Scientist: Which surface does this minibinder cover? Its target is an HpcH/HpaI aldolase/citrate lyase domain-containing protein from Chloroflexota.

The target sequence is MPELRKNRAKQKLKNGETVIAVSCTDTDMIDFLGSTGSVDVIWIEMEHGEATWSQISDISRACDLWGMTSLVRVNNNDPWLVGRALDRGAQAVLVPHVNTKEEAERLVQGGKYTPEGNRGMFSSRQGLGVPNYITKANEEVMLLALIEDVVAVENLDEILTVDGVDCFMVVPGDLSQSMGPEYLGKPSHPDVEKTIENSMKKIASAGFATGSTAGDNNIERWVLAGGRMFLCSFQGYIQAGLKDLKRKATAAES

The 66-residue starting binder is MVELGLEFRREYFKAAKKDPGKSKELWREWRKVLAKAIGEDSSEEERERAIKRARELLEEVKEIAK

Backbone model:
């Protein structure tokens, strides 16, 4: 009888270990990313990307092969979207724009089975052949909420009273826009970064996992603020490497 | 408080395997205490009491986790 697949990213976050997520929907590329041993989470972008519901099963199979956690960002904090992503095979779901305690509770209601929530019962890819899946699923499902608005930052103490959210990520895009017109398009503005840092410190101090988007310039700062969950660009590393290679060749022509 | 929060989290998940009900109660109390320990409206005395209580909660969760 198959055992329920472990959510290794969730386990790492419980242990205070760093988790690296990258966005990808191409299963051949996911095999390559898995082979590096450096990627923990494949982020399936359905809010802003072209990922489809039909792709989730195949992407989650590729992730399962490498012990990577499949994460879907749904386009709305709708309990049916959350449950559907999990039923299609995702081990993690992230909802945007969590601004209130009630919205954080809604995520838990959609993503967890009774008694923790009210996730609808249906056949789930992760549960195929698993005895008593319904009683085991909540342990391996990872629920994430985006903190991306000044209203959420102001409500953070109340939001952090909610049981069952595994990670609160504080991200700069929409947050910078919400801070006022002088911050629009300036996700790296010092005031925006300070807001992220302070929010991450509060989340980590409360005992929750937290994180943000990250790269070479800020990941150490975020780790020191208590961050552990990071969305990173693997494409940027490829671009930088190829650019440097060409620079060396061009320099040698003279 | 970040370092105490990270330590509490690691010990909490060990404790929750052994006594999930008590562990969840301790984490809920941790979050209430944190609000007083770092709140702008808290007096210095209230902060000191909250930090002391937080350390007690950490020791309680560690004991369960053993």
């Amino acid at each position: 009888m198959p055992e329920l697949r472990k959510n290794r990213a969730k386990q790492k976050l419980k242990n205070g270990e760093t988790v690296i997520a990258v966005s990808c929907t191409d299963t051949d590329m996911i095999d390559f990313l898995g082979s590096t041993g450096s990627v923990d989470v494949i982020w399936i972008e359905m809010e802003h990307g072209e990922a489809t519901w039909s792709q989730i099963s195949d992407i989650s199979r590729a992730c399962d092969l490498w012990g990577m956690t499949s994460l879907v960002r749904v386009n709305n904090n709708d309990p049916w979207l959350v449950g559907r992503a999990l039923d299609r095979g995702a081990q993690a779901v992230l909802v945007p724009h969590v601004n209130t305690k009630e919205e954080a509770e809604r995520l838990v209601q959609g993503g967890k089975y009774t008694p923790e929530g009210n996730r609808g019962m249906f056949s789930s890819r992760q549960g195929l052949g698993v005895p008593n899946y319904i009683t085991k699923a909540n342990e391996e499902v990872m629920l994430l909420a985006l903190i991306e608005d000044v209203v959420a930052v102001e409500n953070l103490d109340e939001i952090l009273t909610v049981d069952g959210v595994d990670c609160f990520m504080v991200v700069p895009g929409d947050l910078s826009q919400s801070m006022g017109p002088e911050y629009l398009g300036k996700p790296s503005h010092p005031d925006v970064e300070k807001t992220i840092e302070n929010s991450m410190k509060k989340i980590a101090s409360a005992g929750f996992a937290t994180g943000s988007t990250a790269g070479d310039n800020n990941i150490e700062r975020w780790v020191l603020a208590g961050g552990r969950m990071f969305l990173c660009s693997f494409q940027g590393y490829i671009q930088a490497g190829l650019k440097d290679l060409k620079r060396k060749a061009t320099a040698a022509e003279s | 408080m970040v370092e105490l929060g990270l330590e509490f989290r690691r010990e909490y998940f060990k404790a929750a395997k052994k006594d999930p009900g008590k562990s969840k109660e301790l984490w809920r109390e941790w979050r209430k205490v944190l609000a007083k320990a770092i709140g702008e409206d808290s007096s210095e005395e209230e902060r000191e009491r909250a930090i002391k209580r937080a350390r007690e909660l950490l020791e309680e969760v560690k004991e369960i986790a053993k």

Colleague: It lies across the end of a target helix and the following loop, from K201 to F208. It also reaches the target's acidic D163, its basic R228, and K14 and N15 near its amino terminus. All the structures and outcomes here are computed, with nothing measured experimentally.

Scientist: With the starting binder as the reference, what do the replacements G5I and W30T do?

Colleague: G5, in the binder's first helix, grazes target A204, S205 and G207. W30, in the second, hydrogen-bonds to the backbone of target S205 and rests on A206. The variant ranks far lower and has no reliable placement. Isoleucine may crowd a close approach, while threonine probably lacks tryptophan's reach.

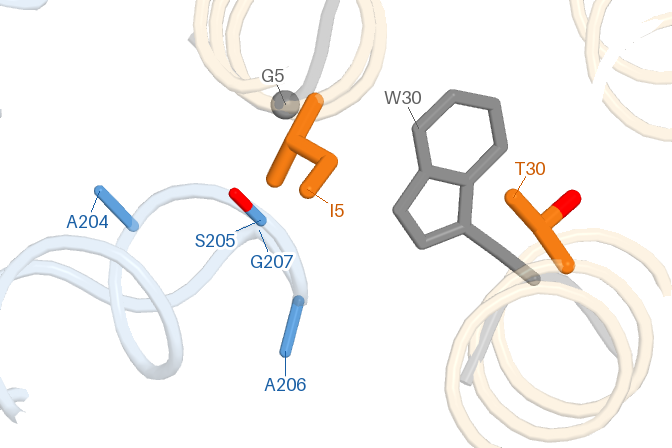
G5I and W30T are overlaid on the reference pose, with old side chains gray, new ones orange, and target A204, S205, A206 and G207 blue. Dashes in these pictures mark polar contacts in a single prediction; the text goes by what most predictions agree on, which may be fewer bonds.

Scientist: What about G5E, F13L and R31G?

Colleague: Besides the glycine, these change F13, which lies against target K14, and R31, which forms a salt bridge with target D163, hydrogen-bonds to the L160 backbone and touches A206 and F208. This comes out far behind in the prediction, with no dependable pose. Glycine cannot supply any of arginine's side-chain interactions, a plausible cost.

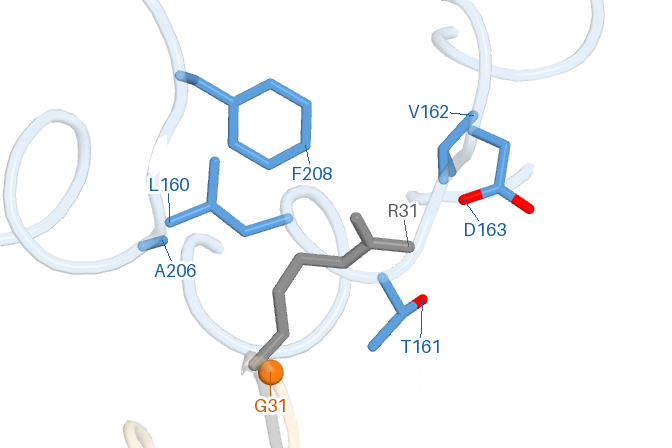
R31G is overlaid on the reference pose beside target L160, D163, A206 and F208.

Scientist: And R9M with F13V?

Colleague: Binder R9, a helical turn from F13 and its contact with target K14, hydrogen-bonds to the backbones of target L13 and G207 and lies along G207 to A209. The pair ranks far lower, and its position is uncertain. Methionine's side chain cannot donate those hydrogen bonds, though the shorter valine may also matter.

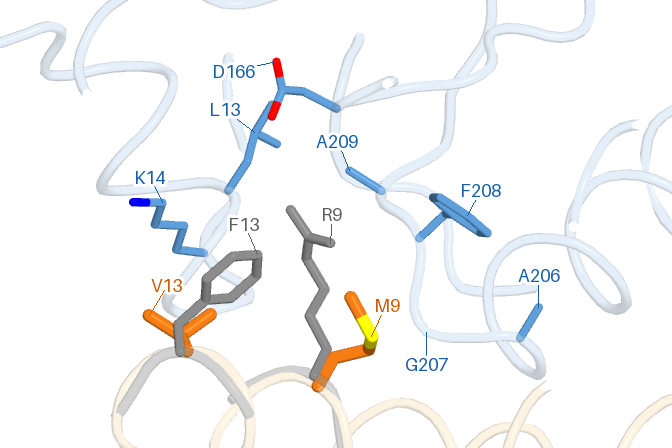
R9M and F13V are overlaid on the reference pose near target L13, K14 and G207.

Scientist: How do K24E and R31Y fare?

Colleague: Both old residues meet target D163 from the second helix. The variant falls far behind in the prediction, without a convincing pose. Removing both positive charges and adding a negative one probably suits that aspartate poorly.

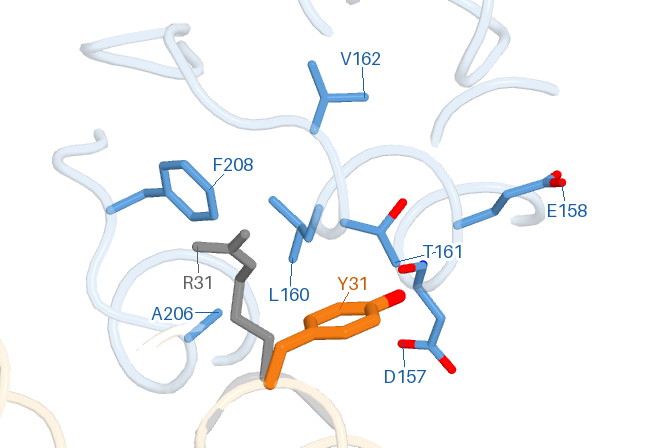
R31Y is overlaid on the reference pose among target L160, T161, V162 and F208.

Scientist: Suppose the replacements are V2R, G5L and R9L.

Colleague: V2 touches target K201 and bonds through its backbone to S205, while G5 and R9 both approach target G207. This ranks far lower, leaving no trustworthy contacts to inspect. Arginine might repel target K201, and the leucines add bulk at position 5 and remove hydrogen-bond donors at 9.

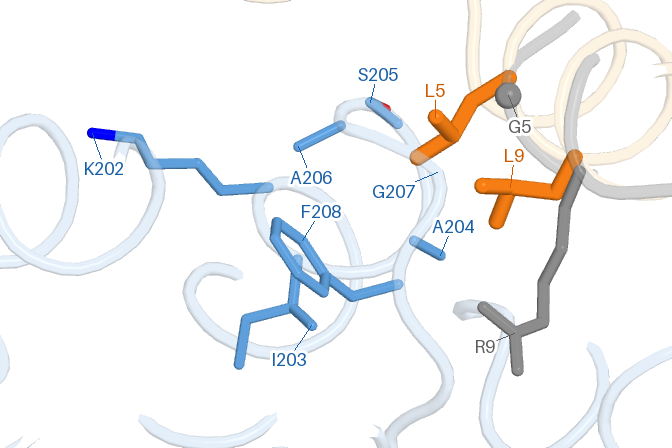
R9L and G5L are overlaid on the reference pose along target A204 to F208.

Scientist: What happens with M1S, L6F and F13L?

Colleague: The M1 backbone bonds to target S205, L6 leans on target R228, and F13 on target K14. The combination comes out far behind in the prediction, with no settled placement. The old contacts do not reveal which replacement is responsible.

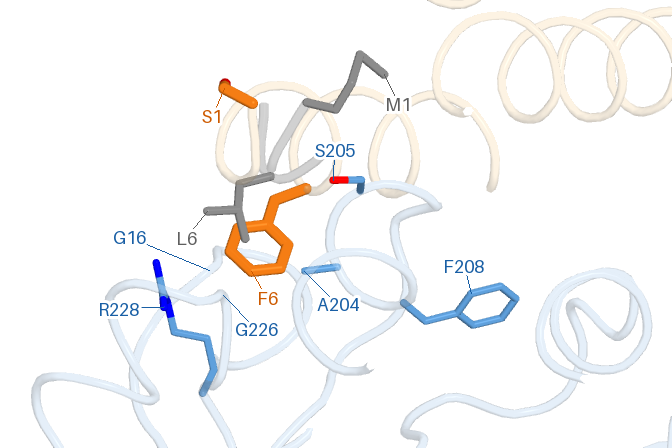
L6F and M1S appear with target G16, S205, G226 and R228.

Scientist: And if M1S accompanies R28N?

Colleague: M1 has that bond to target S205, and R28, in the second helix, pairs with target D163. The variant ranks far lower and cannot be placed reliably. Serine retains a backbone able to bond, so losing arginine's charge seems the likelier cause, although M1S is not cleared.

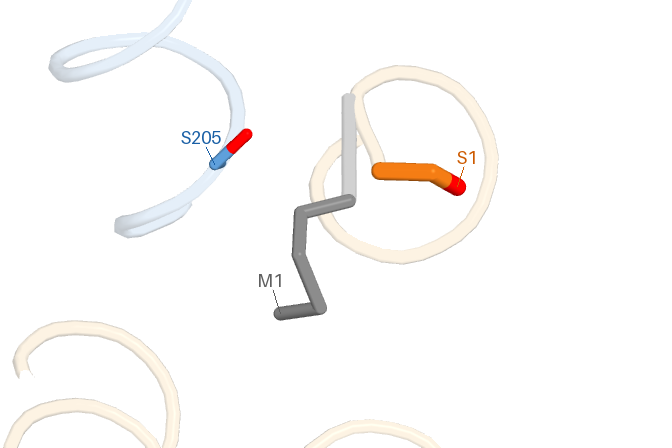
M1S is shown beside target S205.

Scientist: What do A16V and I38V give?

Colleague: A16, in the first helix, has no lasting target contact, while I38, in the second, touches target K202. This variant ranks higher and becomes the reference. Neither valine contacts the target steadily, so the contacts leave the gain unexplained.

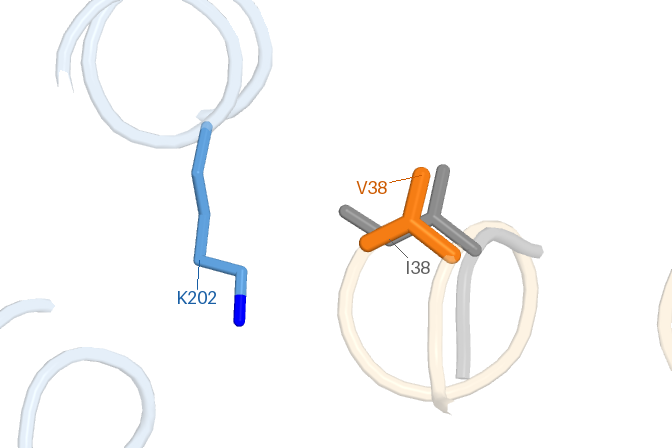
I38V is shown with target K202.

Scientist: With both valines carried forward, how about R9Y and W27F?

Colleague: R9 bonds to the target backbone at L13 and G207. W27 does so at A206, while covering target G207 and F208. The prediction puts this pair far behind, with no clear pose. Phenylalanine lacks tryptophan's ring NH, and tyrosine cannot mimic arginine's spread of donors, so both may sacrifice hydrogen bonds.

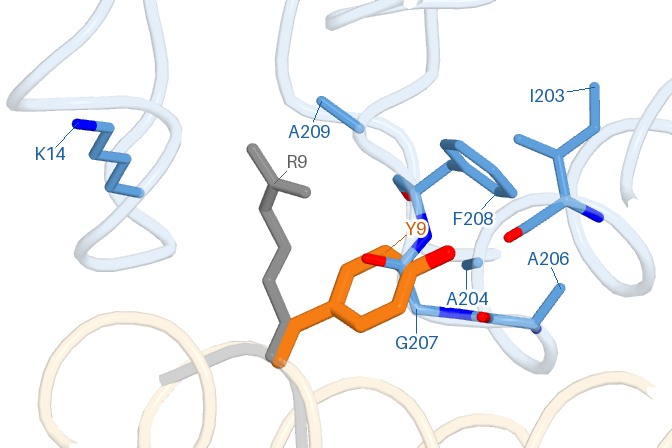
R9Y is overlaid on the reference pose near target K14, G207, F208 and A209.

Scientist: What about R9L together with R31Y?

Colleague: In this reference, R31 bonds to the backbones of target L160, T161 and V162 and pairs with D163, while R9 holds target L13 and G207. The variant ranks far lower, its placement unresolved. Leucine and tyrosine probably cannot satisfy these backbone oxygens as arginine does.

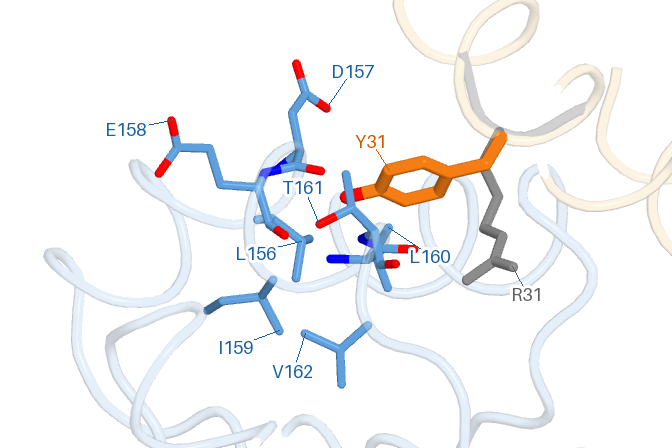
R31Y is overlaid on the reference pose along target L156 to V162.

Scientist: And F13Q, R28N and W30H?

Colleague: The old side chains meet target K14, D163, and S205 with A206, respectively. This set lands far behind in the prediction and yields no credible pose. Losing a salt bridge while shrinking two aromatic residues may weaken several parts of the interface at once.

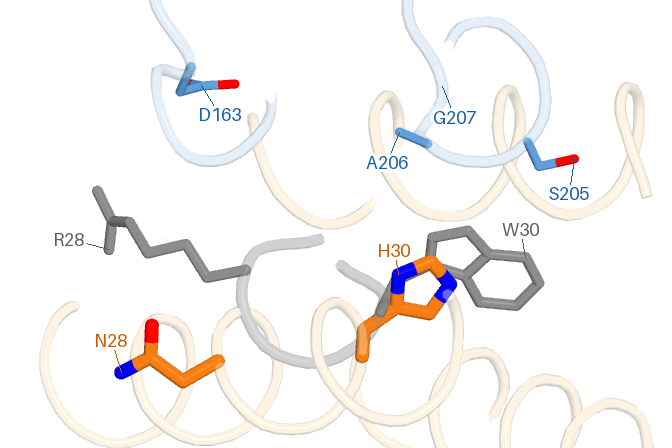
W30H and R28N appear with target D163, S205, A206 and G207.

Scientist: How does L6F do alongside L34M?

Colleague: L6 touches target R228, and L34, in the second helix, sits on target S205 and A206. The pair comes out ahead in the prediction and joins the reference. F6 reaches target G16 and G226 as well as R228, while M34 keeps only S205. Binder V2 gains target A204, and binder R10 loses target N15. The ring's broader coverage may help, but its effect cannot be separated from methionine's.

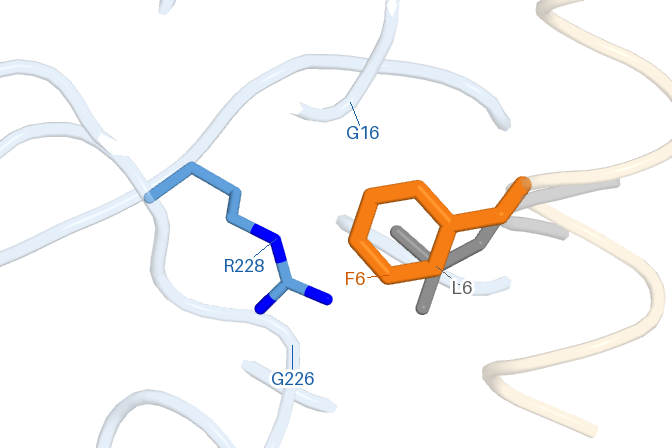
L6F is shown among target G16, G226 and R228.

Scientist: From there, what do R9M and R31S do?

Colleague: R9 still bonds to target L13 and G207, and R31 engages target L160 and D163. The result ranks far lower, with no secure placement. Neither new side chain offers arginine's charge or long-reaching hydrogen bonds, which probably explains the drop.

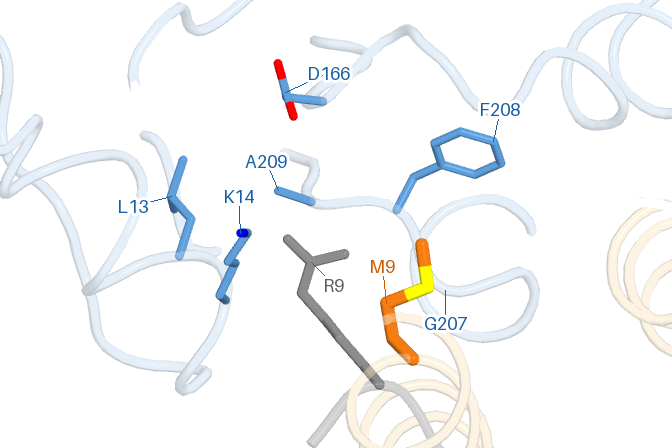
R9M appears with target L13, K14, G207 and A209.

Scientist: What about F6M, R9K and A35S?

Colleague: F6 spans target G16, G226 and R228, R9 has those same backbone bonds, and A35 only brushes target D157. In the prediction, this comes out far behind. M6 retains just target R228, S35 remains marginal, and K9 touches target G207 without either hydrogen bond. That suggests positive charge alone is insufficient at position 9, although the other replacements may contribute.

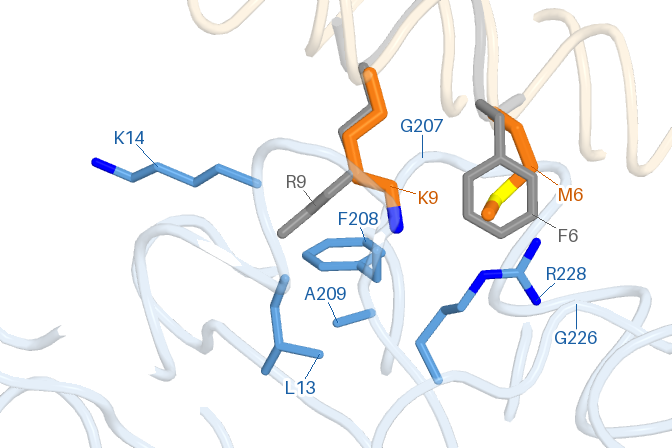
R9K and F6M appear with target L13, G207, G226 and R228.

Scientist: And F6L, F13E and K66R?

Colleague: F6 covers the patch around target R228, F13 rests against target K14, and the binder's terminal K66 has no steady partner on the target. The variant ranks higher and takes over as the reference. E13 still lies against target K14 and adds a salt bridge to it. L6 only skims the surface, and R66 makes no lasting contact. Binder R10 regains target N15, while binder R9 loses its bond to target L13 and its contact with A209. The new charge pair is the likeliest benefit, though no variant isolates it.

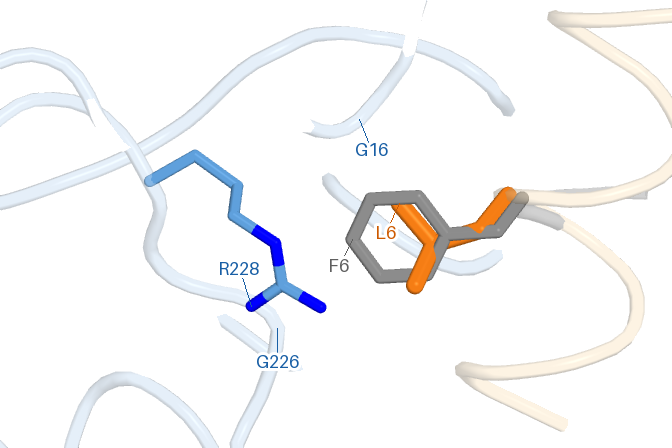
F6L is shown beside target G16, G226 and R228.

Scientist: How do W30H and R31Q compare with that reference?

Colleague: W30 bonds to target S205 and covers A206, while R31 engages target L160 through D163. The pair ranks far lower. H30 scarcely reaches target S205, and Q31 bonds to the backbones of target L160 and A206 but forms no salt bridge. Binder R9 picks up target F208 and backbone bonds to D163 and V165, while binder M1 loses target S205 and binder V2 loses target K201 and A225. The rearranged contacts apparently cannot make up for the smaller ring and missing charge.

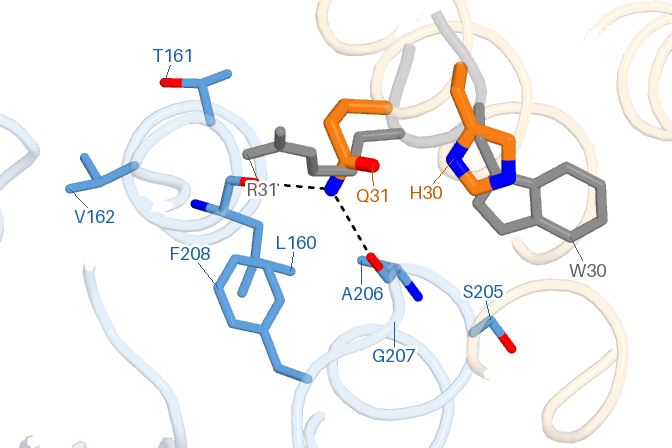
R31Q and W30H appear with target L160, T161, V162, S205 and A206.

Scientist: Which design ranks highest overall?

Colleague: The one carrying F13E, A16V, L34M, I38V and K66R, with leucine restored at position 6. It comes out far ahead of the start in the prediction, and its interface is modelled with confidence.

Its sequence is MVELGLEFRREYEKAVKKDPGKSKELWREWRKVMAKAVGEDSSEEERERAIKRARELLEEVKEIAR

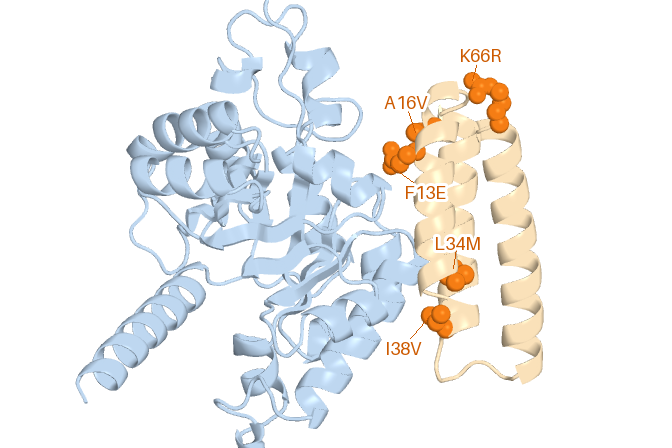
The whole final complex shows the target in pale blue and the binder in pale orange, with side chains that differ from the start as orange spheres.

Scientist: So what does this target want from a binder?

Colleague: The predictions favor side chains that donate hydrogen bonds to its exposed backbone. On the binder, that means arginine at 9 for target G207, tryptophans at 27 and 30 for target A206 and S205, and arginine at 31 for target L160 to V162. They also favor complementary charges, with binder R28 and R31 facing target D163 and binder E13 facing target K14. Binder V2 and M34 add nonpolar packing around that core, and either leucine or phenylalanine can serve at 6.

The replacements all come in groups, so individual roles remain inferences. Still, every variant that replaces binder R9, W27, R28, W30 or R31 ranks far lower, even with lysine for arginine or a smaller ring for tryptophan. The predictions likewise favor leaving binder M1 and G5 alone and avoiding an acidic side chain beside target D163.